Replacements in a minibinder against beta-Ig-H3/fasciclin from Haliscomenobacter

Target sequence: MRLFTSAILGCLLMSLATSCGSSAAIPQMEDFNAVLKKVGNTTTYQMLIATAGGMPQLLGDKVKGTLIVPTDDAFNQLGGQALMDLMDAQKTADQMSMLKKHVLNLPLSPKKLAAMGSVTTVEGTSITVKNESNVLSFGDAKVISSWQTEEGMVYIVNKVIK

Starting binder sequence: SAEEALRKLERIRRRLEEMRRRGIDPRTVDQLTKFYNMLAEDVEKRAKGDPAWLKKLQKMLDFMEEQLQ

The two are predicted to dock like this:
Amino acid sequence: MRLFTSAILGCLLMSLATSCGSSAAIPQMEDFNAVLKKVGNTTTYQMLIATAGGMPQLLGDKVKGTLIVPTDDAFNQLGGQALMDLMDAQKTADQMSMLKKHVLNLPLSPKKLAAMGSVTTVEGTSITVKNESNVLSFGDAKVISSWQTEEGMVYIVNKVIK
Amino acid sequence: SAEEALRKLERIRRRLEEMRRRGIDPRTVDQLTKFYNMLAEDVEKRAKGDPAWLKKLQKMLDFMEEQLQ
């Protein structure tokens, strides 16, 4: 039995509890997969993770960290050839490198990210972090939504980090 | 095997058409349709496939079928 009624009731309570503080609250989900399914528009990212062998290939067996997840629209903006390259078995190393550019080894909140000003990805690349007008960004990739889970943070972004 | 991959592609094609007709999950269907078109073209071009390519293709097709259940 799913908790659909509990989730609906929770949304109503948040609406009734005044909006003054709710704009700062980061939604909580059980794990990374729950976020990806809840948000939608993450089919490309999910396929790439699945074909790479799952989250342990990026974060190790404990699966703790921060995910920077481009939307399907963000992947489609790369163009048809780039999408074909993501599906090419002969380019597995490039695909893994791209995925590792979207993973951080520590759960990092928006506040901590903004204070750090930059982060180093699992791939080893340093990315500038900005918070302009309450919009967090990883380089040119702007955060659309932020989610907290028991496995760490998920940031849905509008561009693929290259 | 290549024959198994072609059978999965055909099942995926039929399911995508059905879901599109019913208006079910149209954004996911659109994205998987892009993947289907790319993979189907590649299978025809690589009929005697590289084993590593075939293995990765099978993983992608399995993911797509899981999304269409």
């Amino acid at each position: 039995m799913r908790l659909f009624t509990s989730a609906i009731l929770g949304c109503l309570l948040m609406s009734l509890a005044t909006s003054c503080g709710s704009s700062a609250a980061i939604p909580q989900m059980e794990d990374f997969n729950a976020v990806l399914k809840k948000v939608g528009n993450t089919t490309t990212y999910q396929m790439l993770i699945a074909t790479a062998g799952g989250m342990p290939q990026l974060l190790g067996d404990k699966v703790k960290g921060t995910l920077i997840v481009p939307t399907d629209d963000a992947f489609n903006q790369l163009g048809g050839q780039a999408l074909m390259d993501l599906m090419d078995a002969q380019k597995t190393a490039d695909q893994m490198s791209m995925l590792k550019k979207h993973v951080l080894n520590l759960p990092l909140s928006p506040k901590k990210l903004a204070a750090m000003g930059s982060v180093t990805t699992v791939e080893g690349t340093s990315i500038t972090v900005k918070n302009e007008s309450n919009v967090l960004s990883f380089g040119d990739a702007k955060v659309i939504s932020s989610w907290q889970t028991e496995e760490g943070m998920v940031y849905i972004v509008n561009k693929v980090i290259k | 095997s290549a024959e198994e991959a072609l059978r999965k592609l055909e099942r995926i094609r039929r399911r995508l058409e059905e879901m599109r007709r019913r208006g079910i999950d149209p954004r996911t269907v659109d994205q998987l349709t892009k993947f289907y078109n790319m993979l189907a073209e590649d299978v025809e071009k690589r009929a005697k496939g590289d084993p590593a390519w075939l293995k990765k293709l099978q993983k992608m097709l399995d993911f797509m079928e899981e999304q269409l259940q």

All structures here were modeled, and the binding effects estimated from them have not been tested by experiment.

1. F35L, in the binder's second helix, was predicted to impair binding relative to the starting design, the initial reference. Leucine still met target T44, M47 and M87, but binder M38 lost target M87. Binder R46 gained a hydrogen bond to target Q90, while binder D42 approached the like-charged target D88, a possible source of repulsion. The reference was kept.

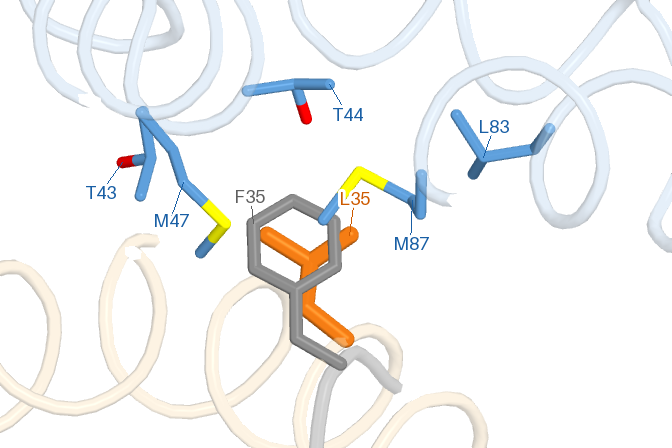
F35L near target T44, M47 and M87, with the old side chain gray, the new one orange and target residues blue. In every panel, a dashed line is a polar contact in that particular model; a bond that most other predictions lack is treated as absent in the text.

2. M38L, also in helix 2, left predicted binding essentially unchanged. Leucine lay against target L83, M84 and M87 just as methionine had, suggesting that this greasy helical patch accepted either nonpolar side chain. The replacement was not carried forward.

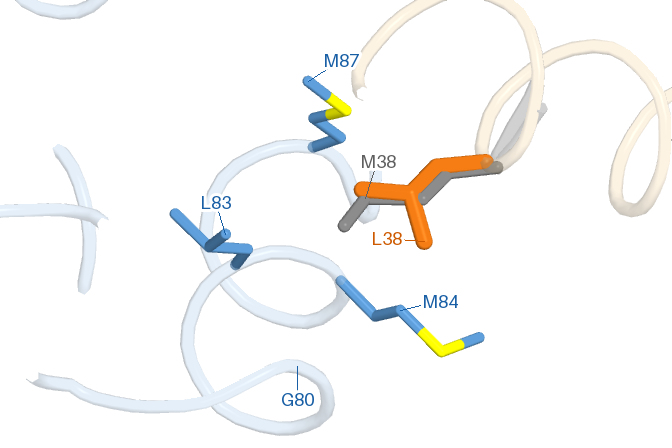
M38L beside target G80, L83, M84 and M87.

3. F35K was predicted to impair binding severely. The phenylalanine had rested against target T44, M47 and M87, whereas the lysine variant had no reliable bound arrangement. Burying a charge between methionines was probably too costly, and the reference stood.

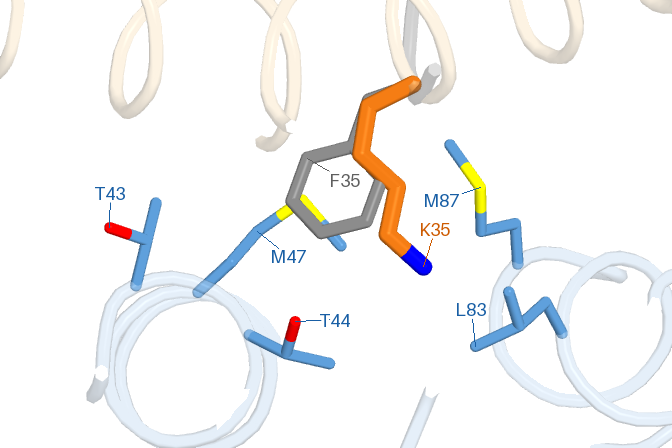
F35K overlaid on the reference pose, with target T44, M47 and M87.

4. With D42M in helix 2, binding was predicted to improve. Aspartate had made no persistent target contact, but methionine reached target M84 and M87, and binder F35 added target T43. The replacement plausibly extended the hydrophobic interface while removing a negative charge near target D88. This variant became the reference.

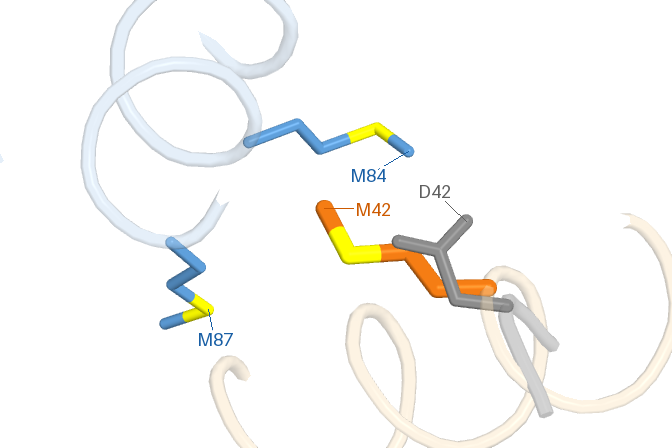
D42M next to target M84 and M87.

5. W53L, in helix 3, was predicted to impair binding. Both side chains touched A89 in a target loop, but binder L39 lost target M87 and binder F63 lost target T43. The larger tryptophan may have helped position the binder's helices, so its value could have been indirect. W53 was retained.

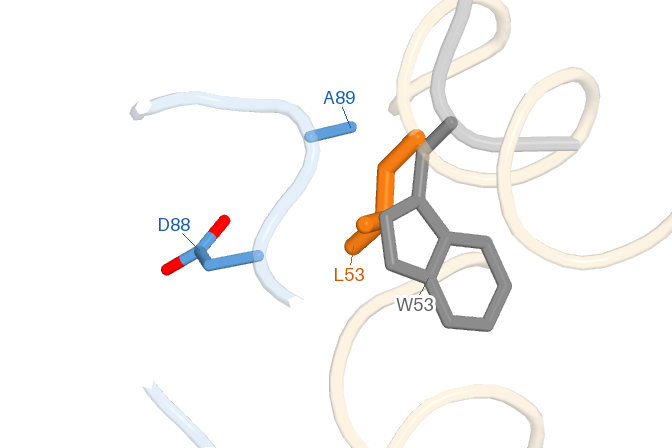
W53L alongside target D88 and A89.

6. M60I, in helix 3, was predicted to improve binding substantially. Isoleucine kept methionine's partners, target M47, T51 and M87, while binder F35 lost target T43 and binder W53 lost target A89. These contacts did not explain the gain, though a compact, less flexible side chain may have fitted the site better. The variant became the reference, carrying D42M/M60I.

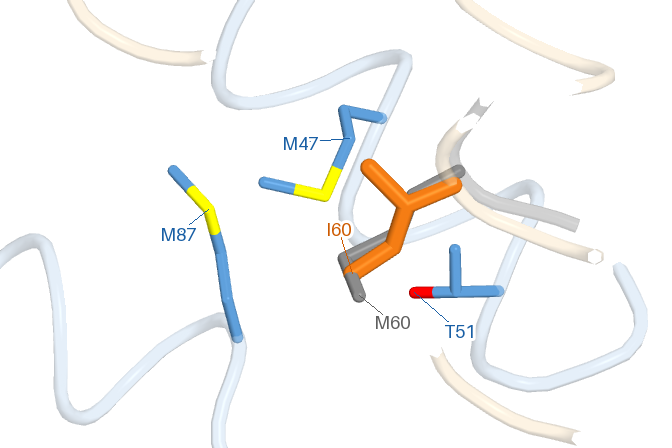
M60I among target M47, T51 and M87.

7. For Q31M/K56G, in helices 2 and 3 respectively, the prediction was sharply impaired binding. Binder Q31 had contacted target T43 and D72 and formed hydrogen bonds with T44 and N76; methionine kept only D72. Binder K56 had lain along target M87 and A89 with a hydrogen bond to Q95, whereas glycine merely grazed A89. Binder K59 also lost target T51, and a new hydrogen bond from binder D50 to target Q90 did not compensate. Either replacement could have been responsible, and neither was kept.

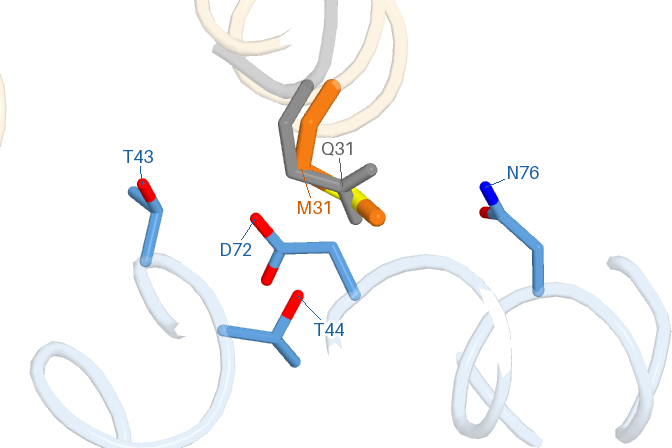
The Q31M replacement with target T43, T44, D72 and N76.

8. T28V, in helix 2, was predicted to impair binding strongly. Threonine had only brushed target T43, and valine brushed G40 and T43. Farther away, binder L39, K59 and F63 lost target M87, T51 and T43, respectively. The local contacts offered little explanation, although removing the hydroxyl may have shifted how the binder sat. T28 stayed.

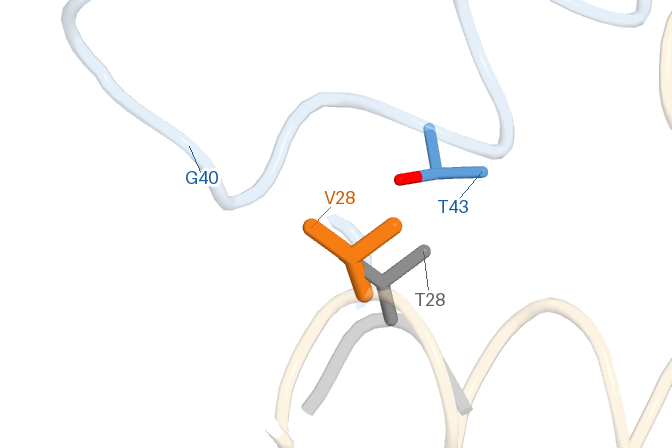
T28V near target G40 and T43.

9. F63L, in helix 3, was predicted to impair binding greatly. The ring had covered T43, Q46 and M47 along a target helix, while leucine reached only T51. Binder F35 gained target L83 and binder M64 gained target M47, but binder M38 and L39 lost target M87, and the salt bridge from binder R46 to target D88 disappeared. Leucine seemed unable to fill the ring's place, and the variant was dropped.

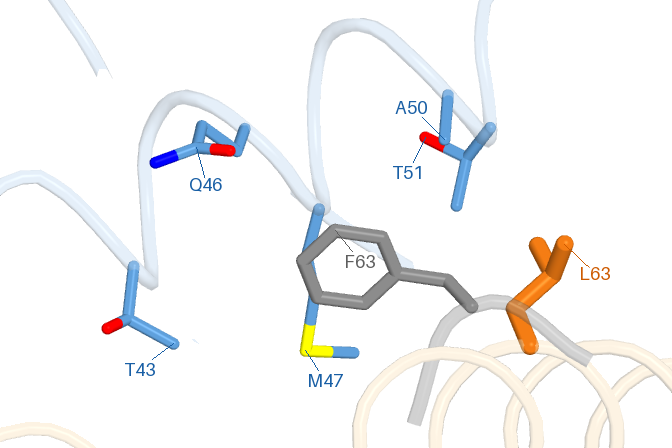
F63L with target T43, Q46, M47, A50 and T51.

10. F63Y was predicted to impair binding by a wide margin. Tyrosine kept target Q46 and M47 but exchanged T43 for A50. Binder W53 regained target A89, while binder M38 lost target G80 and binder K59 lost target T51. The added hydroxyl may have displaced the ring, suggesting that the site needed phenylalanine's particular shape as well as aromatic character. F63 remained.

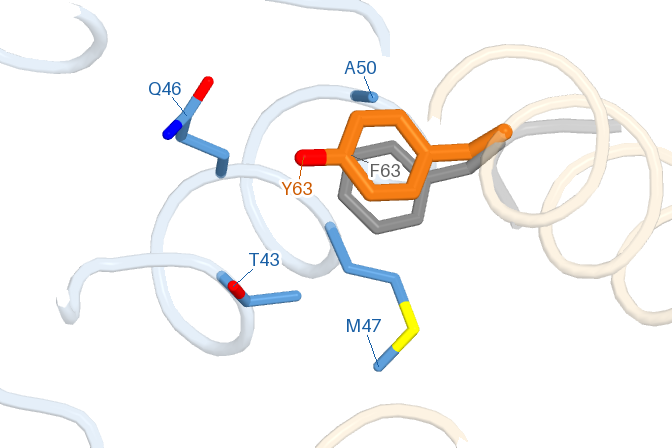
F63Y against target T43, Q46, M47 and A50.

11. K56L had no appreciable effect on predicted binding. Leucine gave up the hydrogen bond to target Q95, kept M87 and A89, and added T51 and D88; binder M38 lost target G80. The extra packing may have offset the lost polar interaction, and a positive charge appeared dispensable here. The reference was unchanged.

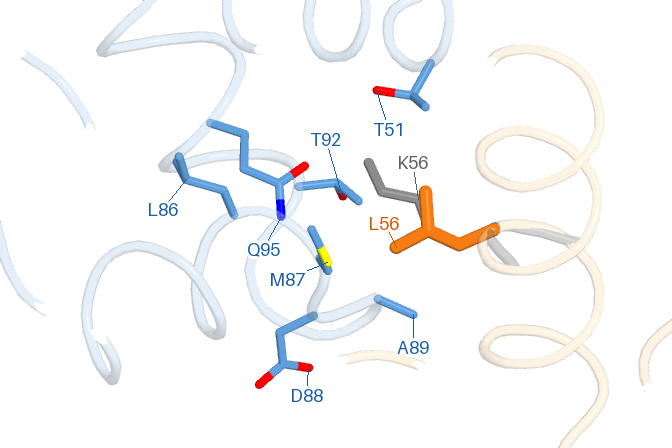
K56L near target T51, M87, D88, A89 and Q95.

12. Together, F35E/I60L were predicted to impair binding drastically. Binder F35 and I60 had both contacted target M47 and M87, but the variant could not be placed on the target with confidence. A charge at position 35 was the likelier cause, given F35K, although I60L was never tested alone. Both replacements were discarded.

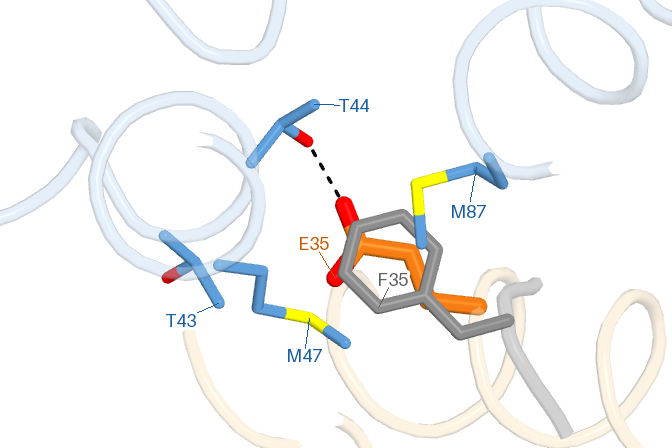
The F35E replacement with target T43, T44, M47 and M87.

13. Q31N was predicted to impair binding profoundly, and its bound structure was uncertain. Asparagine kept the amide but was shorter by a methylene group, perhaps too short to bridge target T44 and N76 as glutamine had. Q31 was retained.

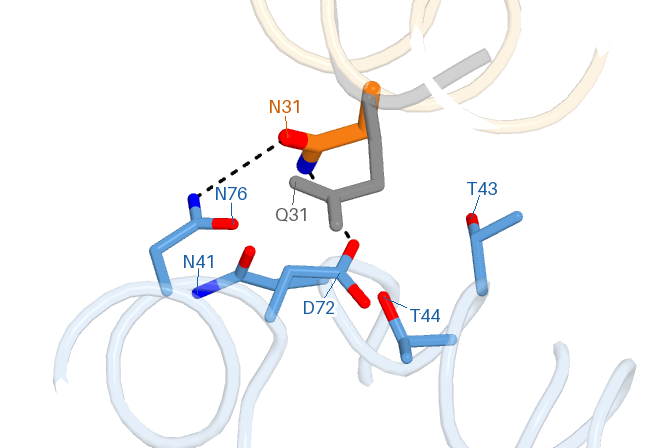
Q31N beside target N41, T43, T44, D72 and N76.

14. Q31L/L39V, both in helix 2, were predicted to impair binding markedly. Binder L31 kept only target T43 and could form no side-chain hydrogen bonds, while the shorter V39 scarcely reached target M87. Binder L32, K34 and M38 lost target T43, N76 and G80, respectively, although binder E41 gained target M84. Polar and hydrophobic contacts had both eroded, so the loss could not be assigned to one replacement. The reference was kept.

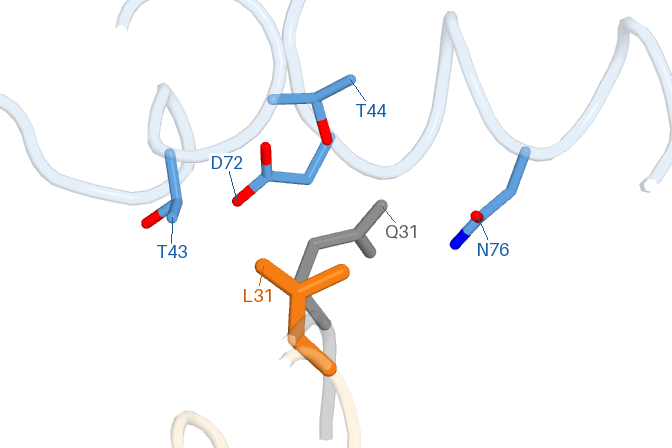
The Q31L replacement with target T43, T44, D72 and N76.

15. The combination F35L/M38L was predicted to improve binding. Binder L35 only lightly touched target T44, M47 and M87. Binder L38 kept target G80, L83 and M84 but lost M87, and binder I60 lost target M47, so the contacts did not account for the improvement. In the starting design, F35L alone had been unfavorable and M38L neutral. The difference could have come from pairing them or from the presence of M42 and I60. Both leucines entered the new reference.

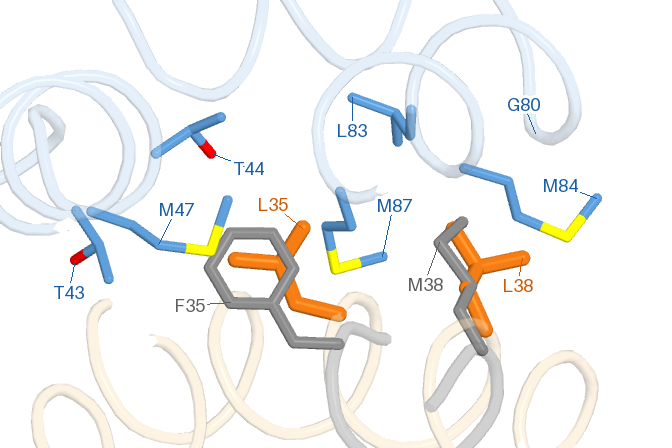
F35L/M38L with target T44, M47, G80, L83, M84 and M87.

16. K56S was predicted to impair binding. Serine kept target A89 but lost M87 and the hydrogen bond to Q95. Binder L35 and L38 made fuller contact with target M87, and binder R46 formed a hydrogen bond with target Q90, without making up the difference. Since leucine had been tolerated, side-chain reach probably mattered more than charge. K56 stayed.

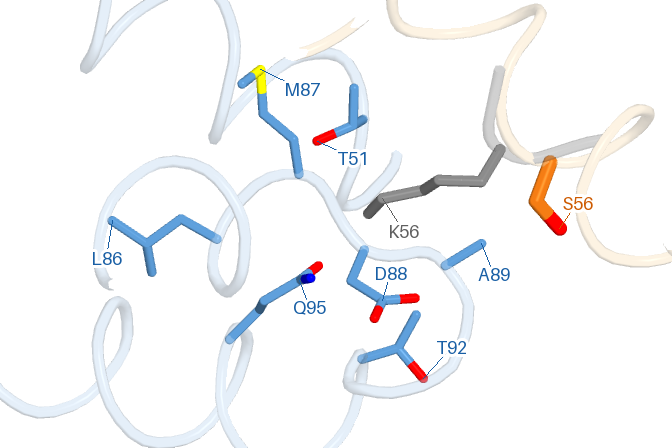
K56S near target M87, A89 and Q95.

17. Q31L/K34Q, in helix 2, were predicted to impair binding severely. Binder Q31 and K34 had both engaged target N76, but the variant gave no dependable complex from which to read new contacts. The result was consistent with the other replacements of Q31, though the contribution of K34Q was unresolved. Neither was carried forward.

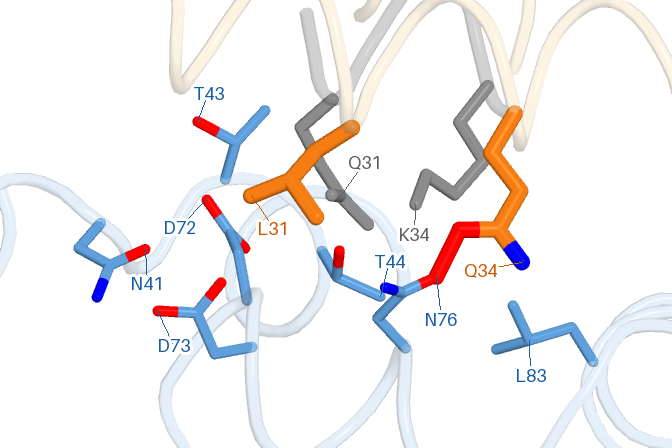
Q31L/K34Q with target T43, T44, D72, D73 and N76.

The best design was variant 15, carrying F35L/M38L/D42M/M60I. Its interface was modeled with confidence, and it was predicted to bind far better than the starting design.

Final binder sequence: SAEEALRKLERIRRRLEEMRRRGIDPRTVDQLTKLYNLLAEMVEKRAKGDPAWLKKLQKILDFMEEQLQ

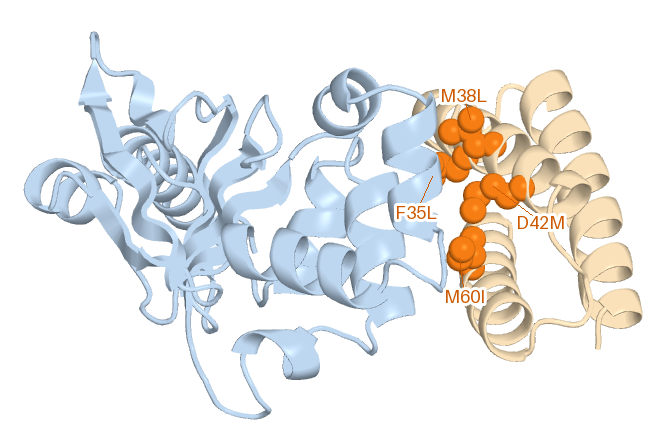
The final complex, with the target pale blue, the binder pale orange and the side chains that differ from the start as orange spheres.

The predictions favored a hydrophobic binder face over target M47, L83, M84 and M87, with methionine at binder position 42, isoleucine at 60 and leucine kept at 39. Leucines at 35 and 38 were favored as a pair in that setting. Binder position 63 preferred phenylalanine, lying along target T43 to A50, and position 56 needed enough length to reach target M87, whether from lysine or leucine. On the polar side, the models favored binder Q31 bridging target T44 and N76, and retained the salt bridge from binder R46 to target D88. They disfavored a charge at binder position 35, a very small side chain at 56 and every variant that altered Q31, as well as the seemingly conservative T28V, W53L and F63Y.